The target is an HTH araC/xylS-type domain-containing protein from Aeromicrobium.

Target sequence: MTWIGMHLSDPDLSPPAVAAATGLSLRYLHRLFAETGVTVAGYIRSERLRHIKRDLENPHLRHRTIAAIGAQWGIPDPAHLSRLFRSAFGLSPRDVRHLA

Starting antibody Fv, numbered sequentially along each chain: VH: EVQLQESGPSLVKPSQTLSLTCSVTGDSITSDYWSWIRKFPGNKLEYMGYIDDDGDTYYHPSLKSRISITRDTSKNQYYLQLNSVTTEDTATYYCARIYQEYWGQGTSVTVSS VL: DIVLTQSPATLSVTPGDSVSLSCRASQSVENFLHWYQQKSHESPRLLIKYVSRLESGIPSRFSGSGSGTDFTLSINSVETEDFGMYFCQQFDENPITFGGGTKLEIK

Modelled complex:
Amino acid sequence: MTWIGMHLSDPDLSPPAVAAATGLSLRYLHRLFAETGVTVAGYIRSERLRHIKRDLENPHLRHRTIAAIGAQWGIPDPAHLSRLFRSAFGLSPRDVRHLA
Amino acid sequence: EVQLQESGPSLVKPSQTLSLTCSVTGDSITSDYWSWIRKFPGNKLEYMGYIDDDGDTYYHPSLKSRISITRDTSKNQYYLQLNSVTTEDTATYYCARIYQEYWGQGTSVTVSS
Amino acid sequence: DIVLTQSPATLSVTPGDSVSLSCRASQSVENFLHWYQQKSHESPRLLIKYVSRLESGIPSRFSGSGSGTDFTLSINSVETEDFGMYFCQQFDENPITFGGGTKLEIK
Repeated sequence: MTWIGMHLSDPDLSPPAVAAATGLSLRYLHRLFAETGVTVAGYIRSERLRHIKRDLENPHLRHRTIAAIGAQWGIPDPAHLSRLFRSAFGLSPRDVRHLA
Repeated sequence: EVQLQESGPSLVKPSQTLSLTCSVTGDSITSDYWSWIRKFPGNKLEYMGYIDDDGDTYYHPSLKSRISITRDTSKNQYYLQLNSVTTEDTATYYCARIYQEYWGQGTSVTVSS
Repeated sequence: DIVLTQSPATLSVTPGDSVSLSCRASQSVENFLHWYQQKSHESPRLLIKYVSRLESGIPSRFSGSGSGTDFTLSINSVETEDFGMYFCQQFDENPITFGGGTKLEIK
């Protein structure tokens, strides 16, 4: 969990990359996460979105582009980010920033 | 493969409105961000603004009072309007999916009496 | 606005030379910087994303480095098709801005 949090900015972060970096088999890694009720990929996505949302709500970052905020947390494509935000929060990144 | 093509007049008189069209093929304009960029004589590039996947816009602050970017999703086109042009608006105008690598070929616009 | 200063303004080289083009930002843009090439009568072409990520289809003789305020585009063994304009672009903060460009020309 902590290793994933430290590497969220890497757009190539994936379940195989986590397994390779931690010395775990991919099968064992999936089993550990199954015990928590989430997939590895799902955990990565939810953590990225949580950090992006916090940055979008931060008034000190209001001048940063949505693309830069997304890229900082491993989601560099703003249209993809918009779709993920709507799925997760019911709002676009722009709407989240506007309401904050 | 995504392709963008600019169209519109090559000559506009001062104080008139410059209107350009970008036609997009190979992707839906509702699936990405779409921008207008211009290149002045002397090779200076200026990012003018974009329209996002929801149809909301961002404009460069120096242009905000004169610029409008709109779209027609049924035609898969988006548009630039620049009001009250002067000779300083003479440039080559590009449409681009700026966060990807796709650019139109550019259209040269001269503002002259 | 974040100003990107590119140097030199013009660089005259012979094919086979290796070159470095500089882009300096007026404040940190972290790694939110791209490089574009524009040949005569063509549209800009994305070369490098995020300082150092080579775009698909771009020859490996191109590379990028730097962070924060100082960035470099390097071309190892310039080829005749490499002559043209090179621009850096930051997208860390609005408004998105470009550098003034470096012209790479045949000596």

All structures here are models, and the effects on binding are computed estimates that no experiment has tested.

The first candidate changes light-chain asparagine 94 to phenylalanine. Asn94, in CDR-L3, makes a backbone-to-backbone hydrogen bond with the target's loop residue His63. The predicted affinity conferred by phenylalanine trails far behind that of the starting design, which remains the incumbent. The model cannot place this variant reliably, so its contacts are unknown. A bulky ring may be hard to fit where the two backbones meet.

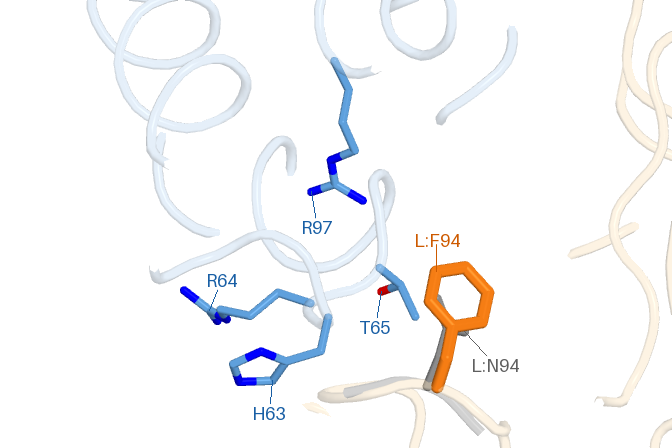
Light-chain asparagine 94 (gray) to phenylalanine (orange), with the target's His63, Arg64, Thr65 and Arg97 in blue. Only one of the repeated predictions is pictured each time, with dashes for its possible hydrogen bonds; the description keeps to bonds found in a majority of the models.

The next candidate changes light-chain asparagine 94 to leucine, at the same backbone contact with the target's His63. Binding is examined for this variant, and the predicted result is a loss relative to the incumbent. Again the pose is uncertain. Since both hydrophobic replacements fare worse, the small, polar asparagine may help the loop hold its shape.

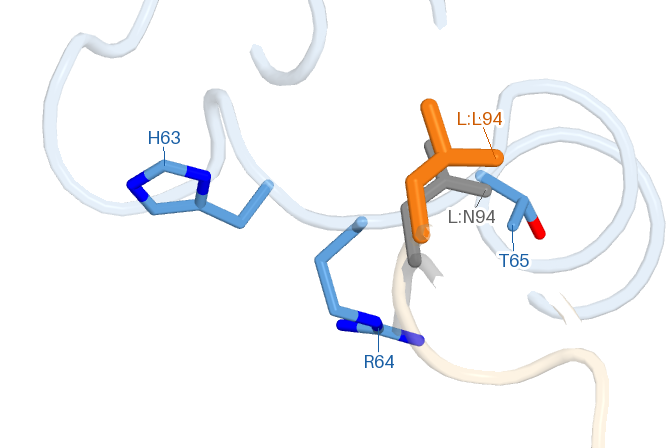
Light-chain asparagine 94 to leucine, with the target's His63, Arg64 and Thr65.

In CDR-H2, a candidate changes heavy-chain aspartate 56 to isoleucine. Asp56 lies against the target's Arg94 and forms a salt bridge with it, though it is also near the like-charged target Asp95. The substitution is expected to make the antibody a looser binder than the incumbent. No dependable pose emerges, but a branched, nonpolar side chain is plausibly a poor neighbor for these charges.

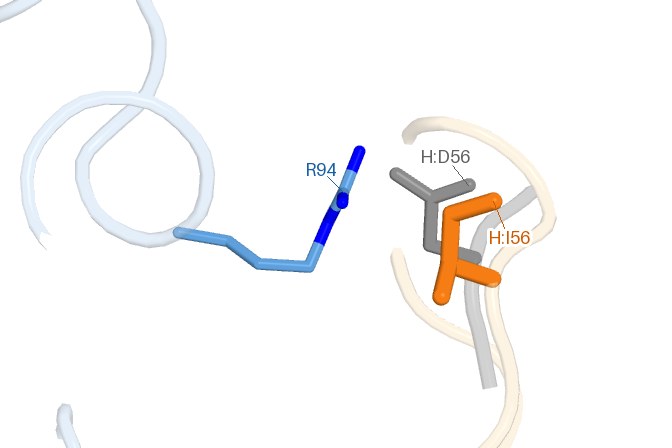
Heavy-chain aspartate 56 to isoleucine, with the target's Arg94.

Heavy-chain tyrosine 33 to glutamate replaces a CDR-H1 ring that rests on the target's helical Pro78. Its predicted status is diminished affinity versus the incumbent. The variant's placement is unresolved. Aromatic rings stack well on proline, and a carboxylate probably cannot supply that contact.

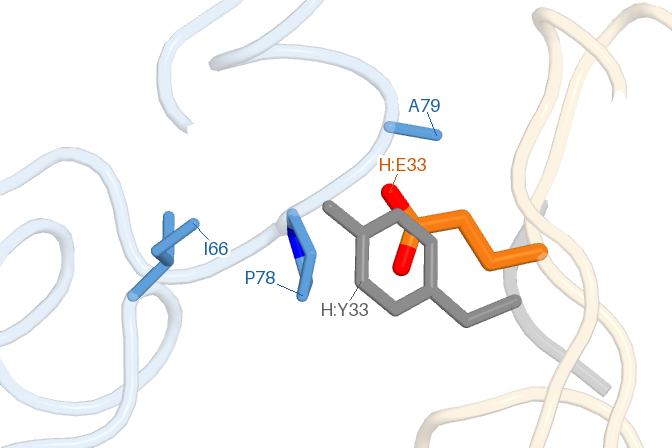
Heavy-chain tyrosine 33 to glutamate, with the target's Ile66, Pro78 and Ala79.

Another candidate changes heavy-chain serine 31 to aspartate. Ser31, in CDR-H1, only grazes the target's Ala79 and Arg83. The modeled affinity with aspartate about equals that of the incumbent, so serine stays. Asp31 hydrogen-bonds to target Arg83 through its backbone. Such a bond needs no particular side chain, which may be why the added charge brings little.

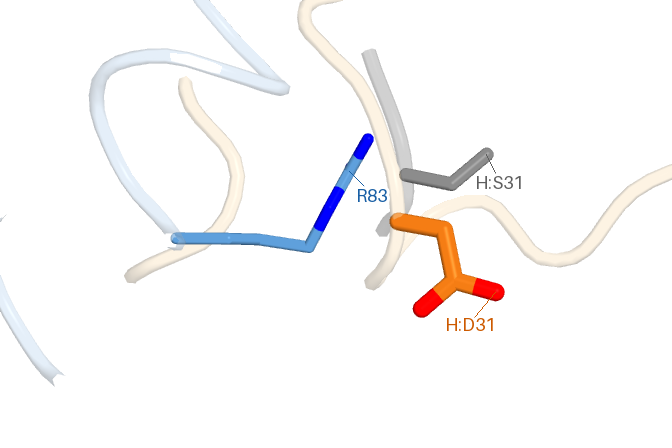
Heavy-chain serine 31 to aspartate, with the target's Arg83.

Heavy-chain tyrosine 33 to arginine also replaces the ring on the target's Pro78. The computed result for binding is a large loss relative to the incumbent. The model settles on no trustworthy arrangement. With either charge disfavored here, the site appears to prefer an uncharged surface against the proline.

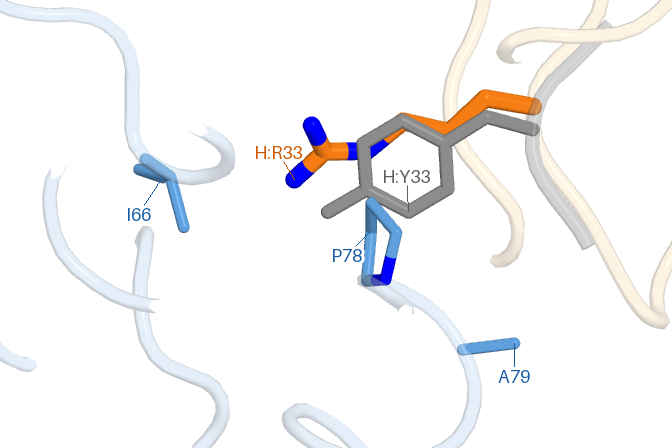
Heavy-chain tyrosine 33 to arginine, with the target's Ile66, Pro78 and Ala79.

One candidate pairs heavy-chain aspartate 32 to alanine with heavy-chain aspartate 56 to glycine. Asp32, in CDR-H1, sits near the target's like-charged Asp77, while Asp56 bridges to target Arg94 close to target Asp95. Together they are predicted to make the antibody a far tighter binder, and this design becomes the incumbent. Ala32 just brushes target Ala79, and Gly56 hardly reaches Arg94. Heavy-chain Asp52 and Asp54 now form salt bridges with Arg94, heavy-chain Asp53 settles against Ala79, and heavy-chain Tyr99 leaves target Pro78.

Relief of charge repulsion may contribute, as may the room glycine leaves for neighboring aspartates. Isoleucine also removed the charge at position 56 and fared worse, so that removal is not a sufficient explanation. Neither substitution is tested alone, and the credit belongs to the pair.

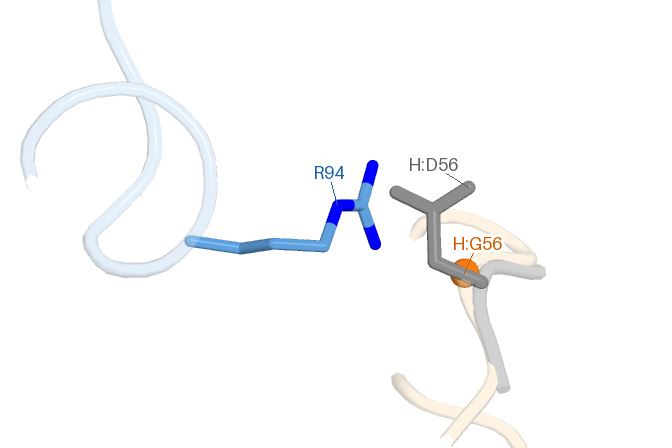
Heavy-chain aspartate 56 to glycine, with the target's Arg94.

In CDR-L3, a candidate changes light-chain phenylalanine 91 to tyrosine. Phe91 covers the target's helical Ala67 and Ala68, and its backbone hydrogen-bonds to target Thr65. Its modeled status is lower affinity than the incumbent's. Tyr91 keeps these contacts, and heavy-chain Tyr99 regains target Pro78, so the contacts do not explain the loss. The added hydroxyl may be poorly accommodated beside a nonpolar patch.

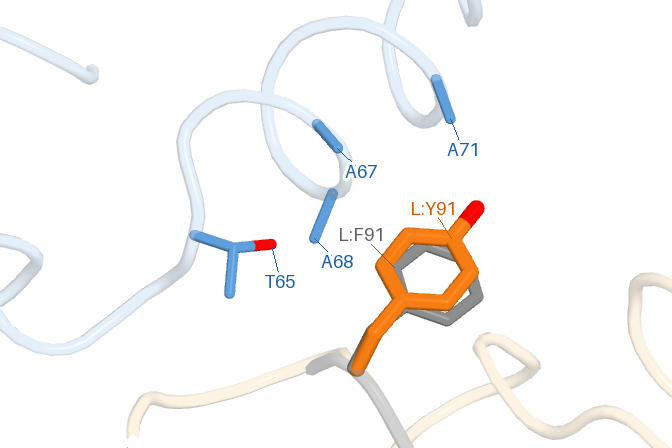
Light-chain phenylalanine 91 to tyrosine, with the target's Thr65, Ala67, Ala68 and Ala71.

Heavy-chain tyrosine 99 to proline alters CDR-H3, where Tyr99 now lies against the target's Pro76 and Asp77 and hydrogen-bonds to their backbone. The predicted affinity conferred by proline exceeds that of the incumbent, and the substitution is carried forward. Pro99 retains only the packing against Asp77. Reduced contact does not account for a gain, but proline may stiffen the loop in a suitable conformation.

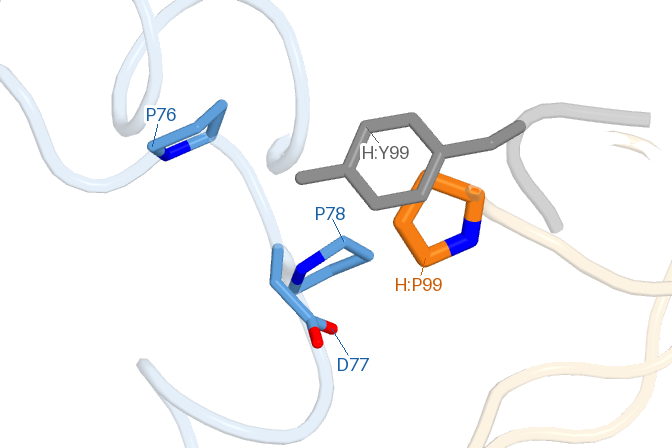
Heavy-chain tyrosine 99 to proline, with the target's Pro76, Asp77 and Pro78.

A candidate in CDR-L1 changes light-chain glutamate 30 to lysine. Glu30 makes only glancing contact with the target's Arg64. For binding, the computed result is a gain over the incumbent, and lysine is kept. Lys30 puts a positive charge near Arg64, which would ordinarily be unfavorable, so the contacts leave this gain unexplained.

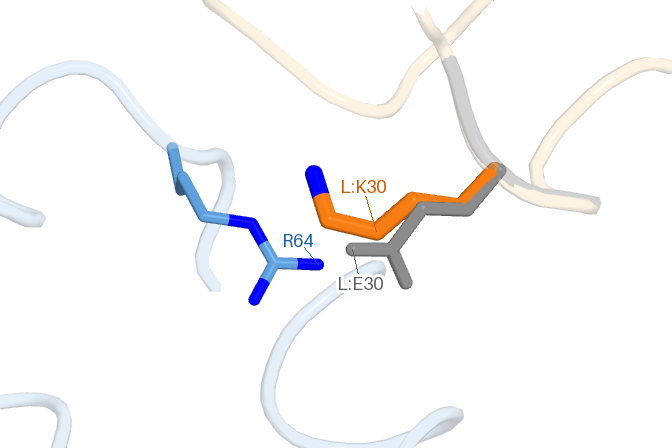
Light-chain glutamate 30 to lysine, with the target's Arg64.

Heavy-chain aspartate 54 to tyrosine replaces a CDR-H2 residue that forms a salt bridge with the target's Arg94. The model suggests that this makes the antibody a looser binder than the incumbent. Tyr54 lies against target Arg86 and hydrogen-bonds to it. However, heavy-chain Asp52 also loses its bridge to Arg94, and light-chain Arg53 loses contact with target Pro11. The new interactions probably cannot repay the loss of the acidic cluster around Arg94.

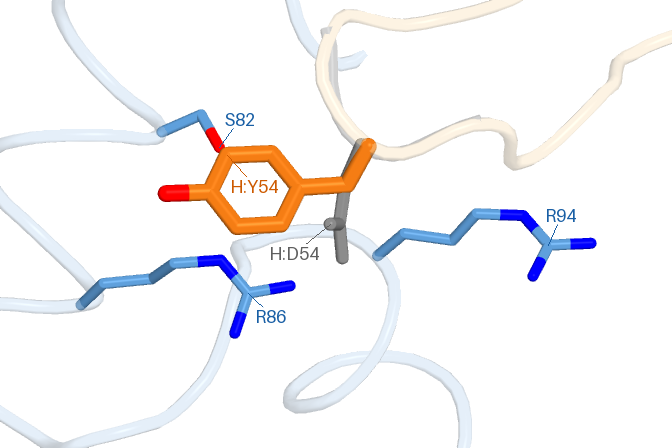
Heavy-chain aspartate 54 to tyrosine, with the target's Ser82, Arg86 and Arg94.

Light-chain phenylalanine 91 to leucine exchanges the ring over the target's Ala67 and Ala68 for a branched chain. Its predicted status is reduced affinity versus the incumbent. Leu91 keeps the backbone hydrogen bond to target Thr65 but no longer packs against either alanine. Hydrophobicity alone seems insufficient without the reach and flat face of the ring.

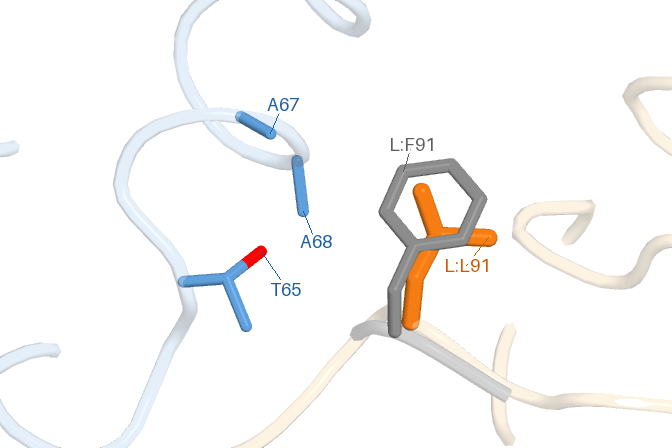
Light-chain phenylalanine 91 to leucine, with the target's Thr65, Ala67 and Ala68.

Further along CDR-L3, a candidate changes light-chain isoleucine 96 to valine. Ile96 rests against the target's Thr65. The expected affinity with valine roughly matches that of the incumbent, so isoleucine stays. The shorter Val96 scarcely meets Thr65, and light-chain Arg53 loses its contact with target Pro11. Both contacts appear to contribute little.

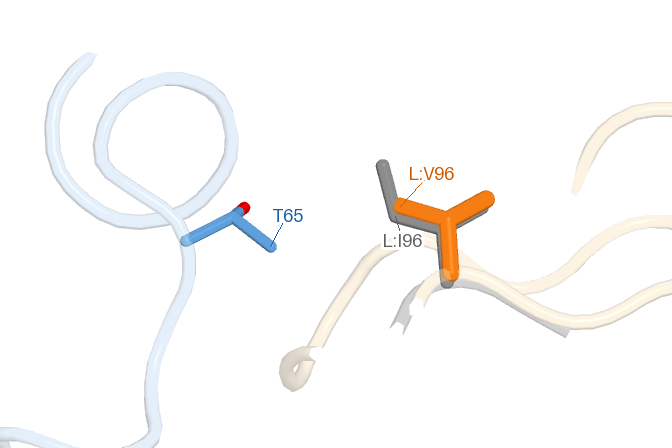
Light-chain isoleucine 96 to valine, with the target's Thr65.

Light-chain phenylalanine 91 to methionine puts a flexible side chain in place of the ring on the target's Ala67 and Ala68. The modeled result for binding is a loss relative to the incumbent. Met91 keeps the backbone bond to target Thr65 and reaches Ala67, but not Ala68. Taken with tyrosine and leucine, this suggests a site that favors a broad, wholly nonpolar ring.

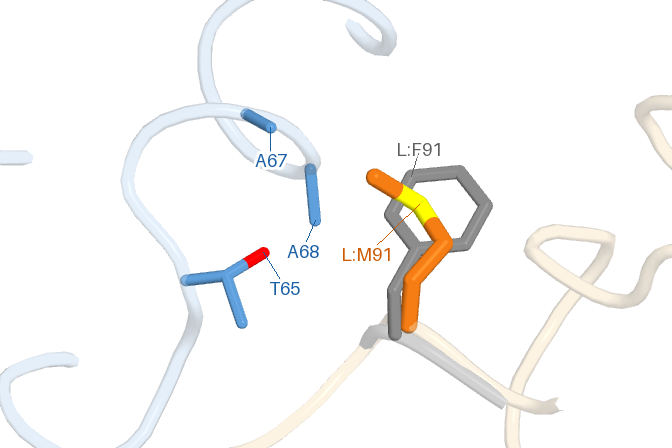
Light-chain phenylalanine 91 to methionine, with the target's Thr65, Ala67 and Ala68.

Another candidate combines heavy-chain tyrosine 33 to phenylalanine with light-chain phenylalanine 91 to leucine. Tyr33 now rests on the target's Pro78 and Ala79, while Phe91 covers target Ala67 and Ala68. The pair is predicted to make the antibody a looser binder than the incumbent. Phe33 preserves the packing of tyrosine, whereas Leu91 again keeps only its backbone bond to target Thr65. Leucine alone already fares worse and could account for the loss, leaving the effect of Phe33 unsettled.

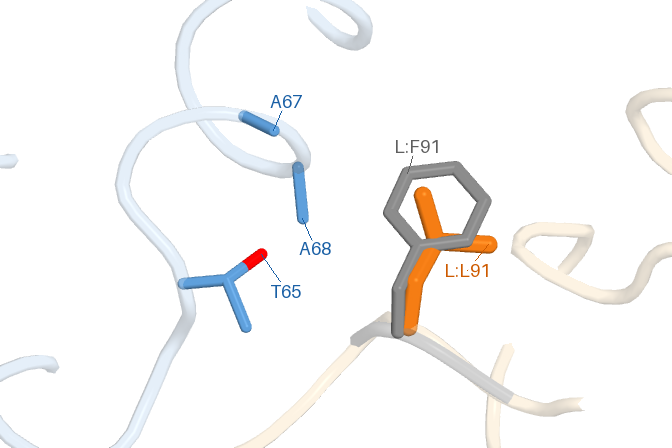
Light-chain phenylalanine 91 to leucine, with the target's Thr65, Ala67 and Ala68.

The best design overall carries heavy-chain Ala32, Gly56 and Pro99 and light-chain Lys30. Its predicted binding is far better than that of the starting design, and its interface is modeled with moderate confidence.

Final sequence: VH: EVQLQESGPSLVKPSQTLSLTCSVTGDSITSAYWSWIRKFPGNKLEYMGYIDDDGGTYYHPSLKSRISITRDTSKNQYYLQLNSVTTEDTATYYCARIPQEYWGQGTSVTVSS VL: DIVLTQSPATLSVTPGDSVSLSCRASQSVKNFLHWYQQKSHESPRLLIKYVSRLESGIPSRFSGSGSGTDFTLSINSVETEDFGMYFCQQFDENPITFGGGTKLEIK

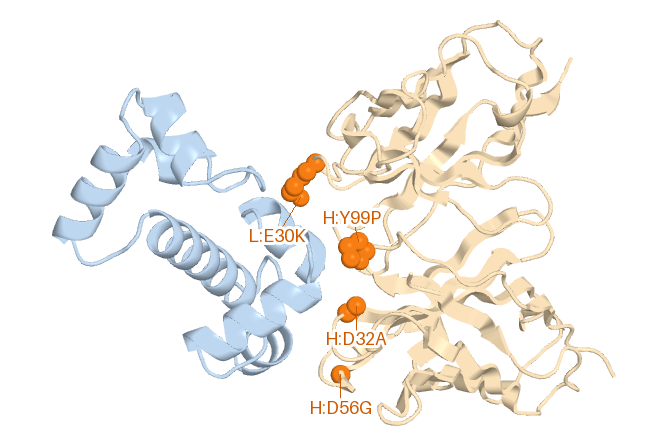
The final complex, with the target in pale blue, the antibody in pale orange and side chains that differ from the start as orange spheres.

Against this target, the predictions favor aromatic cover for small, nonpolar helical residues. Light-chain Phe91 suits target Ala67 and Ala68 better than tyrosine, leucine or methionine does, and light-chain Phe32 and Tyr50 extend that cover to target Ala71. Heavy-chain Tyr33 and Ile98 cover target Pro78, and a charge of either sign at position 33 is disfavored.

The target's His63 to Thr65 loop is held by backbone hydrogen bonds from light-chain Phe91, Asp92 and Asn94, with Asp92 also bridging to target Arg64. The models favor keeping asparagine at 94 and avoiding large hydrophobic residues there.

The target's arginines are best met by well-placed acids: heavy-chain Asp52 and Asp54 at Arg94, and heavy-chain Asp53 at Arg86. Tyrosine at 54 and isoleucine at 56 are disfavored. Near the target's Asp77 and Asp95, the predictions favor small, neutral residues at heavy-chain 32 and 56, taken as a pair. They also favor heavy-chain Pro99 and light-chain Lys30, though the modeled contacts explain neither preference.